Editing a minibinder against the methyltransferase CbiE

The target is the CbiE subunit of precorrin-6y C5,15-methyltransferase (decarboxylating) from an uncultured Porphyromonas species.

Target sequence: MPIRLLTLQALELPKRSVMWDVGFCTGSISIEAKLCFPNLDIVSFEIRQECERLMDINSHRFGAPGIETVMGDFTEIDISSFPAPDAVFIGGHGGKLREIIGKLVGVMRPGGTIVFNSVSDESRAMFEDAAREFSLNLHMERRIALDDYNPITIMKGDL

Starting binder, the first reference: SEELQEDLELFKLAAEVNKKEKNPDDRALDAQDGSDMLLEAMEKHGLDAELAKKKAKTFEALVEYFEAWVESQ

This is the structural model for those sequences.
Amino acid sequence: MPIRLLTLQALELPKRSVMWDVGFCTGSISIEAKLCFPNLDIVSFEIRQECERLMDINSHRFGAPGIETVMGDFTEIDISSFPAPDAVFIGGHGGKLREIIGKLVGVMRPGGTIVFNSVSDESRAMFEDAAREFSLNLHMERRIALDDYNPITIMKGDL
Amino acid sequence: SEELQEDLELFKLAAEVNKKEKNPDDRALDAQDGSDMLLEAMEKHGLDAELAKKKAKTFEALVEYFEAWVESQ
Repeated sequence: MPIRLLTLQALELPKRSVMWDVGFCTGSISIEAKLCFPNLDIVSFEIRQECERLMDINSHRFGAPGIETVMGDFTEIDISSFPAPDAVFIGGHGGKLREIIGKLVGVMRPGGTIVFNSVSDESRAMFEDAAREFSLNLHMERRIALDDYNPITIMKGDL
Repeated sequence: SEELQEDLELFKLAAEVNKKEKNPDDRALDAQDGSDMLLEAMEKHGLDAELAKKKAKTFEALVEYFEAWVESQ
């Protein structure tokens, strides 16, 4: 719960028009964002077909209609037809974090932000390397340790 | 109740998705998110979430704990 709220805060949603959720899984981030900001346009991507049902059930149950769900490998999907985002959350990357960030930088609106939750030193380094490669400003890094879970680092890269 | 059964089905599906996930980072993040959501649902339905957390250390185990509790209602 605390991590979800801090993640949404890092996205700076009050000033955003379009949010993308890459690797939405249960839909928890997309749904919370839509509940808090009903006028925010949200496009949510996920490669795992079973997650479409998870999103459908959860969005109906919480009353968060209007999230556009896109199933497929984000690195292979034609993303040019969707509204360009000014906020992106990366919730899952399947080992393709660099490729995902590179694709995002090519379509995001100026002044936008990418937020990524890292659970390992390796994924943190991957995000830092990608931010350096694609000239993102790494302005915020928050580390949250819960007793029974791995520490999560909330990472933010500004365009 | 219908809502309770829907929650059980939701979390069982989420656990199956998590079990199949090969990327260890994605699996860990999804499991933590799933566990947090399930603990919230347990509190909503009146189950002792703190006891459940002590008895079930993984997302899959927490779902099994929840299922057993639901069946006892």

Every structure and binding outcome here is a computer prediction, not a measurement.

What does D25A do in the binder's second helix? It brings a large predicted loss, and the reference stays. Asp25 lies against the target's Val119 and hydrogen-bonds to its Ser120, whereas alanine only grazes them. The methyl side chain is short and cannot hydrogen-bond, which probably explains the cost.

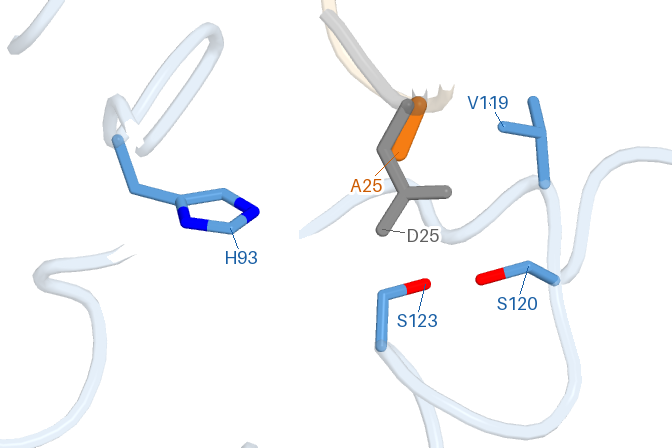
D25A near the target's Val119 and Ser120, with the old side chain gray, the new one orange and target residues blue. Throughout, dashed lines are the polar contacts of just the one model drawn; the description keeps to bonds found in a majority of the models.

How does L10F fare in the first helix? It is predicted to improve binding, and this candidate becomes the reference. Leu10 rests against the target's Leu54, Ile57 and Asn58. Phenylalanine keeps those contacts and also reaches the target's Thr26. The larger ring plausibly fills this partly hydrophobic patch better, although the binder's Ala28 and Gln32 give up some packing elsewhere.

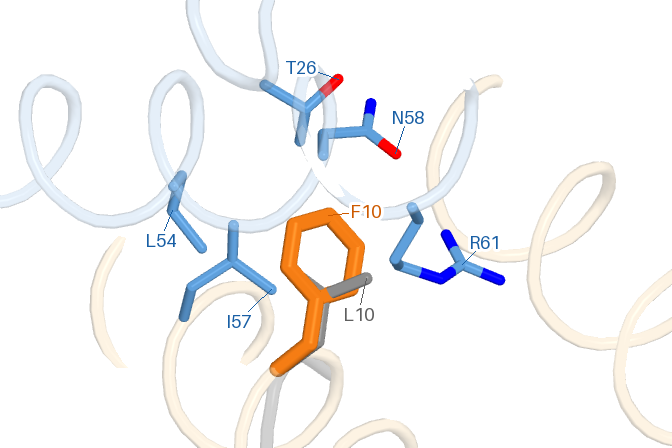
L10F with the target's Thr26, Leu54, Ile57 and Asn58.

What comes of combining E9W/D26S/D33N/E40Y? The set is expected to hurt and is dropped. Trp9 trades a salt bridge with the target's Arg53 for packing on that residue and Ile57. Ser26 bonds to the target backbone at Gly91 instead of His93 and Gly94. Asn33 keeps a hydrogen bond to the target's Ser28 but loses Thr26, and neither it nor Tyr40 can form the former salt bridges to the target's Arg4. Removing so many acidic contacts may be the trouble, but no single edit can be blamed.

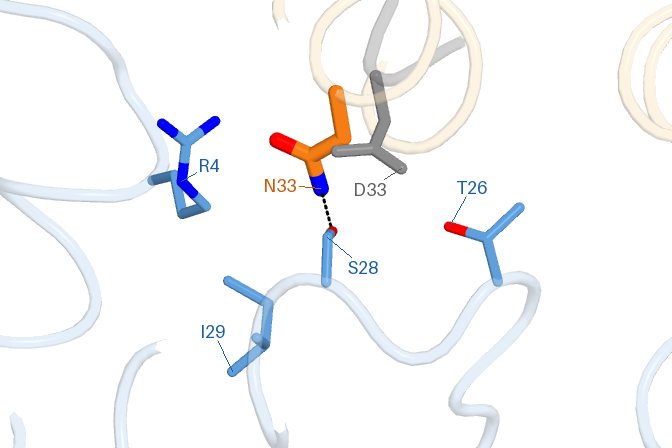
D33N with the target's Arg4, Thr26 and Ser28.

What happens with L29N in the second helix? Predicted binding is about the same, so the reference stands. Leu29 packs against the target's Asn117, Val119 and Ile152. Asparagine keeps Val119 and hydrogen-bonds to the backbone of Asn117, while the binder's Asp33 loses its salt bridge. The new polar contact may compensate for the reduced packing.

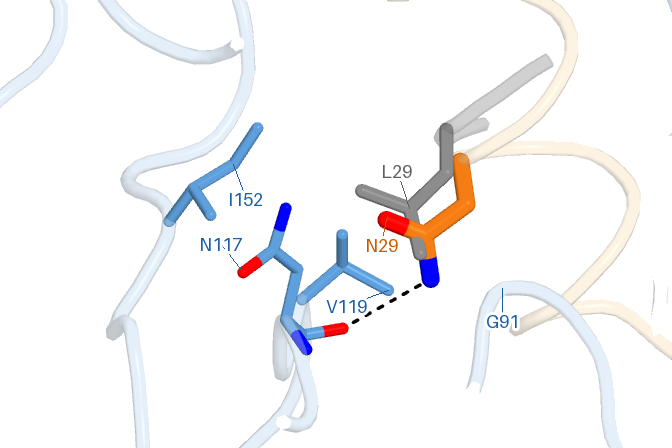
L29N with the target's Asn117, Val119 and Ile152.

And D7E/F10V/L29Y/M37L? This candidate shows no clear predicted change and is not kept. Glu7 preserves the salt bridge to the target's Arg61, while Val10 retains only Ile57 from the patch that phenylalanine covers. Tyr29 adds packing on the target's Phe89 and a hydrogen bond to its Asn117, and Leu37 shifts from the target's Thr26 to Ser28. Extra contact at binder position 29 might offset the smaller side chain at 10, though the combination cannot establish that.

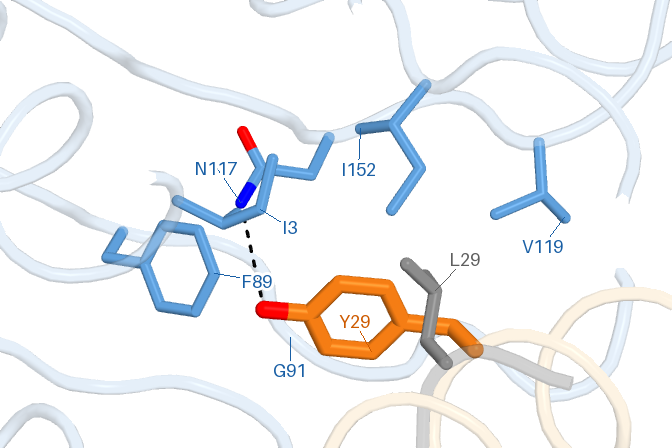
L29Y with the target's Phe89, Asn117, Val119 and Ile152.

What is the effect of Q32E in the second helix? It is predicted to weaken binding sharply and is discarded. Gln32 packs on the target's Tyr149, but with glutamate the binder shifts, leaving that side chain only a glancing contact with the target's Leu146. The binder's Asp25 also loses hold of the target's Val119 and Ser120. Since the two side chains are similar in size, the added charge or the loss of the amide's hydrogen-bond donor is the likely cause.

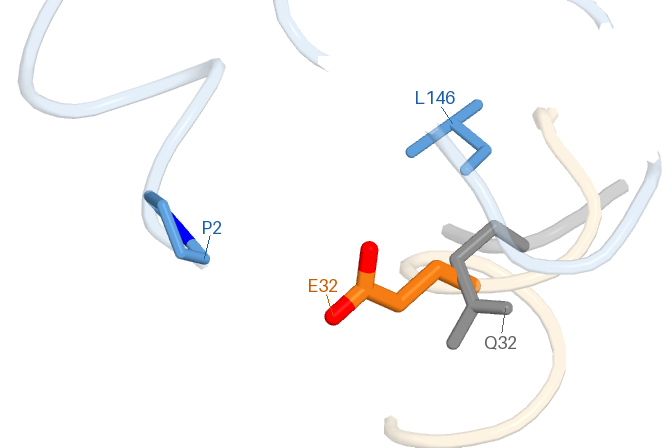
Q32E near the target's Pro2 and Leu146, with the old binder laid onto the new pose.

How does the binder respond to N23Y/D25P/M37K/E40F? The result is a large predicted loss, leaving the reference in place. Tyr23, in the loop between the first two helices, extends contact from the target's Gly94 to His93 and Gly95. Pro25 touches the target's Val119 and Ser120 but lacks the hydrogen bond. Lys37 swaps packing on the target's Thr26 for a bond to Ser28, and Phe40 gives up the salt bridge to the target's Arg4. The missing bond at binder position 25 echoes D25A, but any of these edits could contribute.

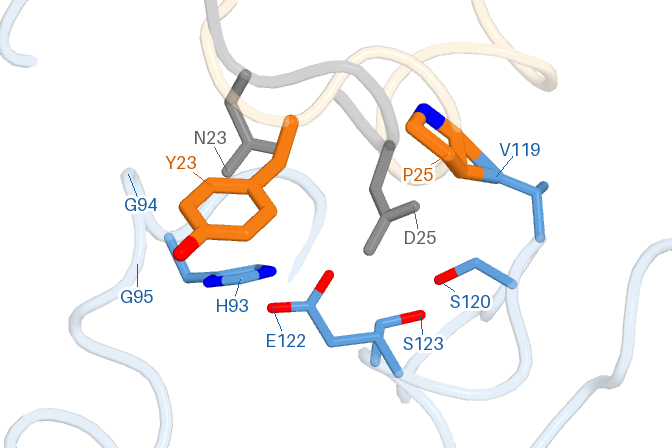
N23Y and D25P with the target's His93, Gly94, Gly95, Val119 and Ser120.

What about D33E in the second helix? Binding is predicted to hold steady, and Asp33 stays. Glutamate keeps the salt bridge to the target's Arg4 and the hydrogen bond to its Ser28, losing only the bond to Thr26. The site appears to accept either length of acid.

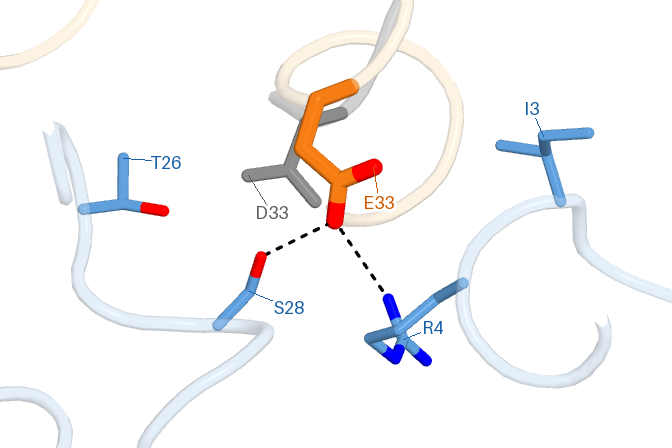
D33E with the target's Arg4, Thr26 and Ser28.

What does D30M do in the same helix? It makes little predicted difference, and the reference is unchanged. Asp30 packs on the target's Cys25 and forms a salt bridge with its Arg48, while methionine just brushes the target's Thr26, Arg48 and Leu54. That bridge seems dispensable, although new packing by the binder's Glu9 and Gln32 may help cover for it.

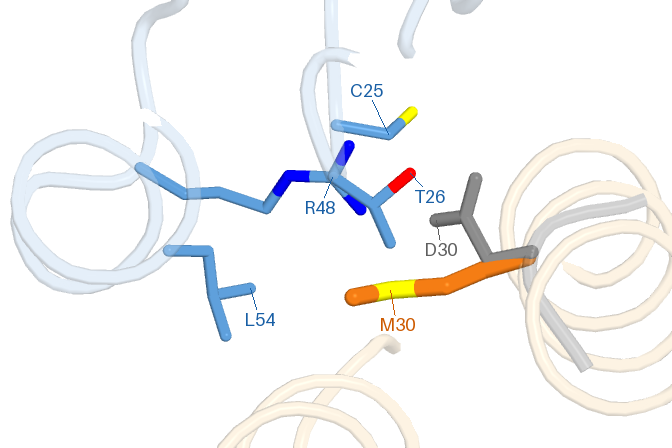
D30M with the target's Cys25, Thr26, Arg48 and Leu54.

How does A14G turn out in the first helix? The prediction is essentially level, so the edit is not adopted. Ala14 sits against the target's Leu54, which glycine hardly reaches. This small contact apparently contributes little.

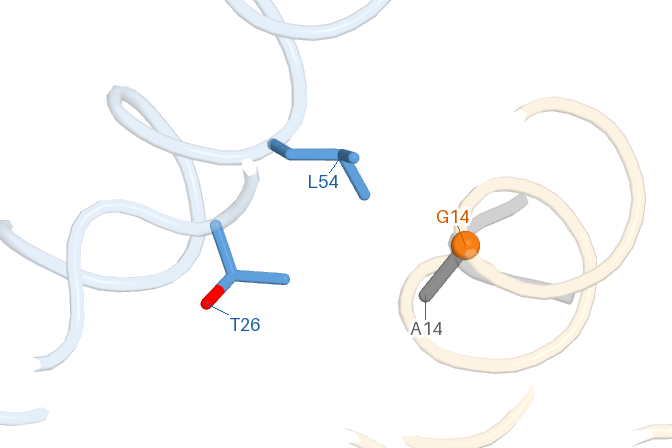
A14G with the target's Thr26 and Leu54.

And E9D, also in the first helix? It is expected neither to help nor to hurt, and the reference keeps Glu9. Glutamate forms a salt bridge with the target's Arg53, whereas the shorter aspartate has no lasting target contact. The bridge may be worth little because water competes well for surface charges.

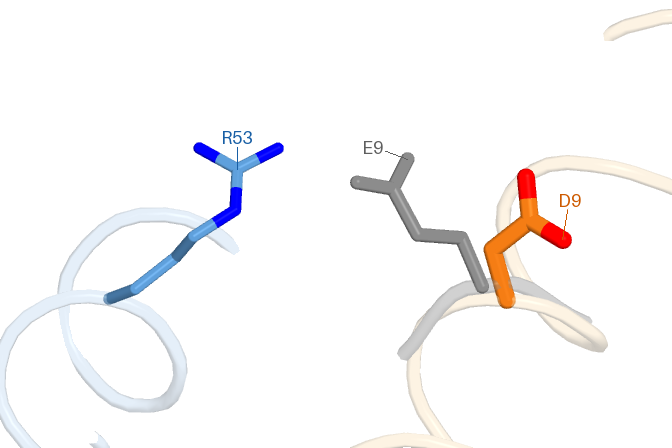
E9D with the target's Arg53.

What follows from D30Y? It is predicted to impair binding and is set aside. Tyrosine keeps aspartate's contact with the target's Cys25 but not the salt bridge to Arg48. Methionine loses that bridge too without a predicted penalty, so the bulky, rigid ring is a more plausible cause, though the contacts do not settle it.

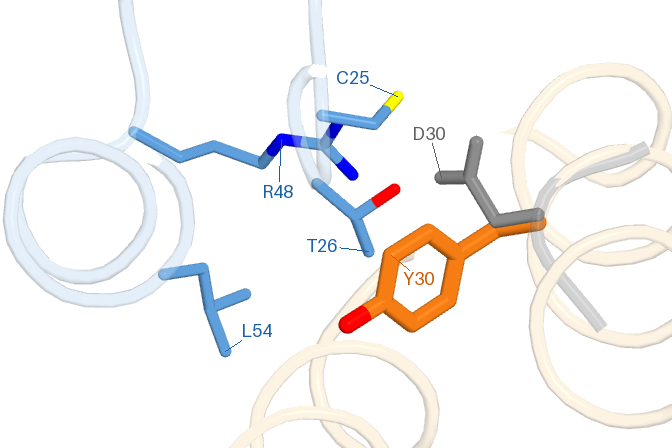
D30Y with the target's Cys25, Thr26, Arg48 and Leu54.

What do the aromatic edits E21W/A31W/K53Y/F59Y produce? They are predicted to weaken binding greatly, and none is carried forward. Trp21, in the loop, replaces a salt bridge to the target's Arg48 with packing, and Trp31 makes a new contact with the target's Tyr149. The binder's Tyr53 and Tyr59, in the third and fourth helices, find no stable partner on the target. The pose shifts, and the binder's Asp25, Asp26 and Leu29 lose contacts with the target's Ser120, Gly92 and Asn117, respectively. Added bulk may unseat the second helix, but the edits cannot be separated.

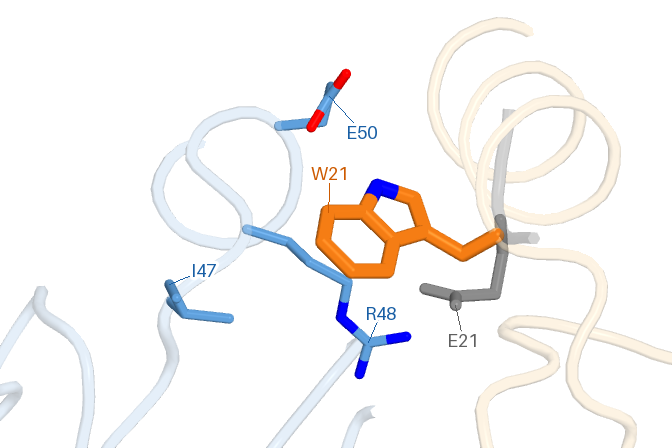
E21W with the target's Ile47, Arg48 and Glu50.

How does V17P fare in the first helix? It is expected to hurt badly, so Val17 remains. Valine packs on the target's Arg48, Glu50 and Leu54, while proline touches its Glu50 and Cys51. The binder's Leu13 also comes away from the target's Leu54. Proline lacks the backbone NH that would bond to the preceding turn, so it probably distorts the helix.

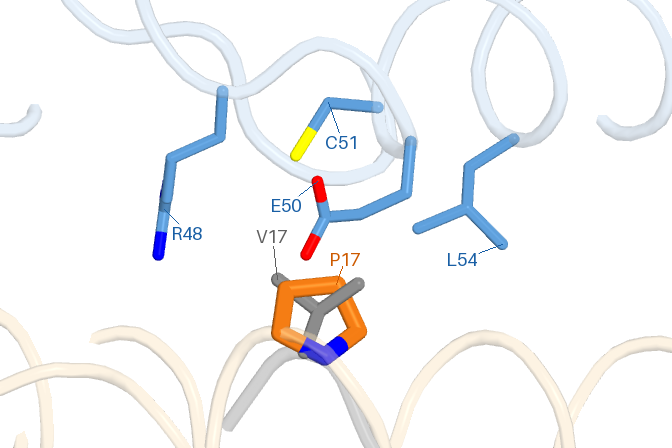
V17P with the target's Arg48, Glu50, Cys51 and Leu54.

What does D25E do? Predicted binding barely moves, and the reference holds. Like aspartate, glutamate packs on the target's Val119 and bonds to Ser120, and it adds hydrogen bonds to the target's His93, Ser123 and Val119 backbone. Set beside D25A, this suggests that a hydrogen-bonding side chain matters here, while extra bonds need not add anything.

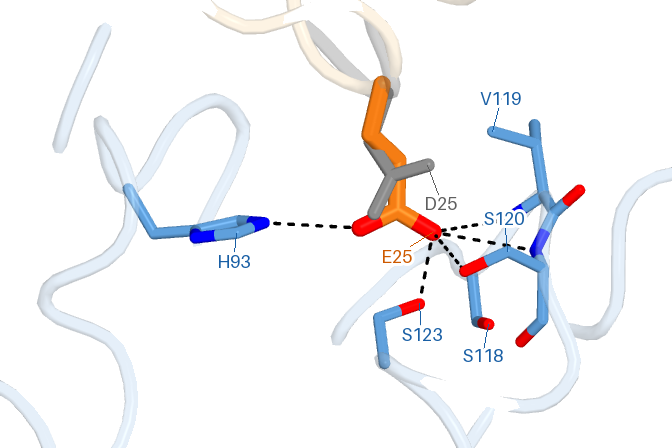
D25E with the target's His93, Val119, Ser120 and Ser123.

What about E40I in the second helix? There is no appreciable predicted change, and the edit is left out. Glu40 forms a salt bridge with the target's Arg4, while isoleucine makes no persistent target contact. The bridge may be redundant because the binder's Asp33 pairs with the same arginine.

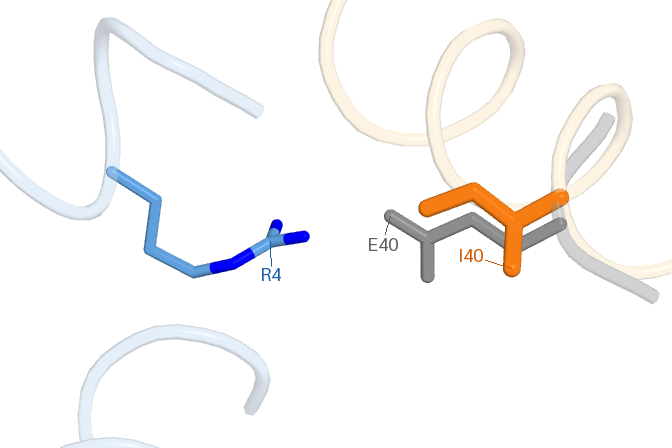
E40I with the target's Arg4.

What comes of A28E/L29N/D30M/V63A? The combination gives a predicted gain and becomes the reference. Where Ala28 only skims the target's Val119, Glu28 packs on it and on Asn150. Asn29 retains only the target's Val119, and Met30 keeps the target's Cys25 without the Arg48 salt bridge. Binder position 63, in the fourth helix, has no regular target contact before or after. The binder's Glu6 also gains contacts with the target's His60 and Arg61. L29N and D30M are each neutral alone, which makes A28E a plausible contributor, but it is never tested by itself and the edits may act together.

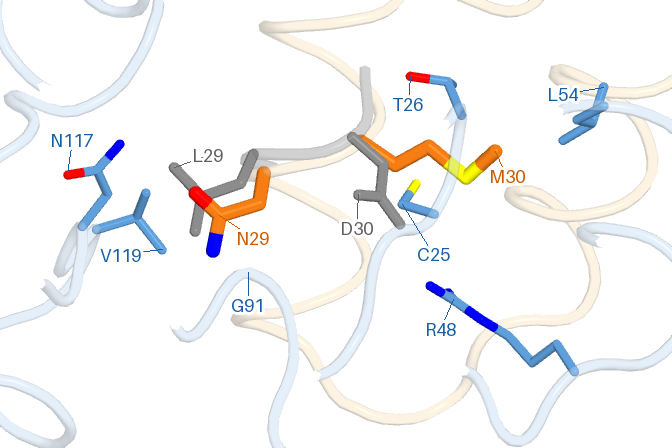
L29N and D30M with the target's Cys25, Arg48, Asn117 and Val119.

The best design overall carries L10F/A28E/L29N/D30M/V63A. It has a confidently modelled interface and a large predicted gain over the start.

Final sequence: SEELQEDLEFFKLAAEVNKKEKNPDDRENMAQDGSDMLLEAMEKHGLDAELAKKKAKTFEALAEYFEAWVESQ

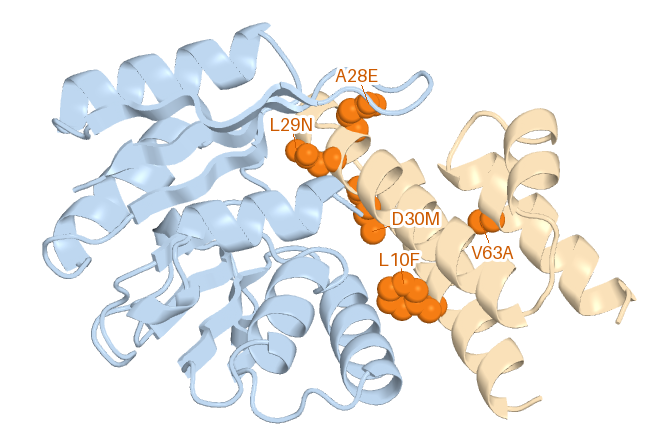
The final complex, with the target pale blue, the binder pale orange and side chains that differ from the start as orange spheres.

What does this target want from a binder? The predictions favor an intact first helix with a large hydrophobic side chain at position 10, where phenylalanine covers the target's Thr26, Leu54, Ile57 and Asn58, and with Leu13 and Val17 packing alongside. In the second helix, they favor aspartate or glutamate at 25, bonded to the target's Ser120, and neutral glutamine at 32, against its Tyr149. The best design also keeps Asp26 on the target's His93 and Gly94 backbone and Asp33 on its Arg4 and Ser28, though support for these two is less direct.

Binder position 29 accepts leucine or asparagine, 30 accepts aspartate or methionine, and 33 accepts either acid. Glu28 has support only in combination, and the salt bridges from 9 and 40 each look optional. The predictions argue against alanine at 25, glutamate at 32, tyrosine at 30 and proline at 17, and none of the candidates that add several aromatic residues at once is expected to help.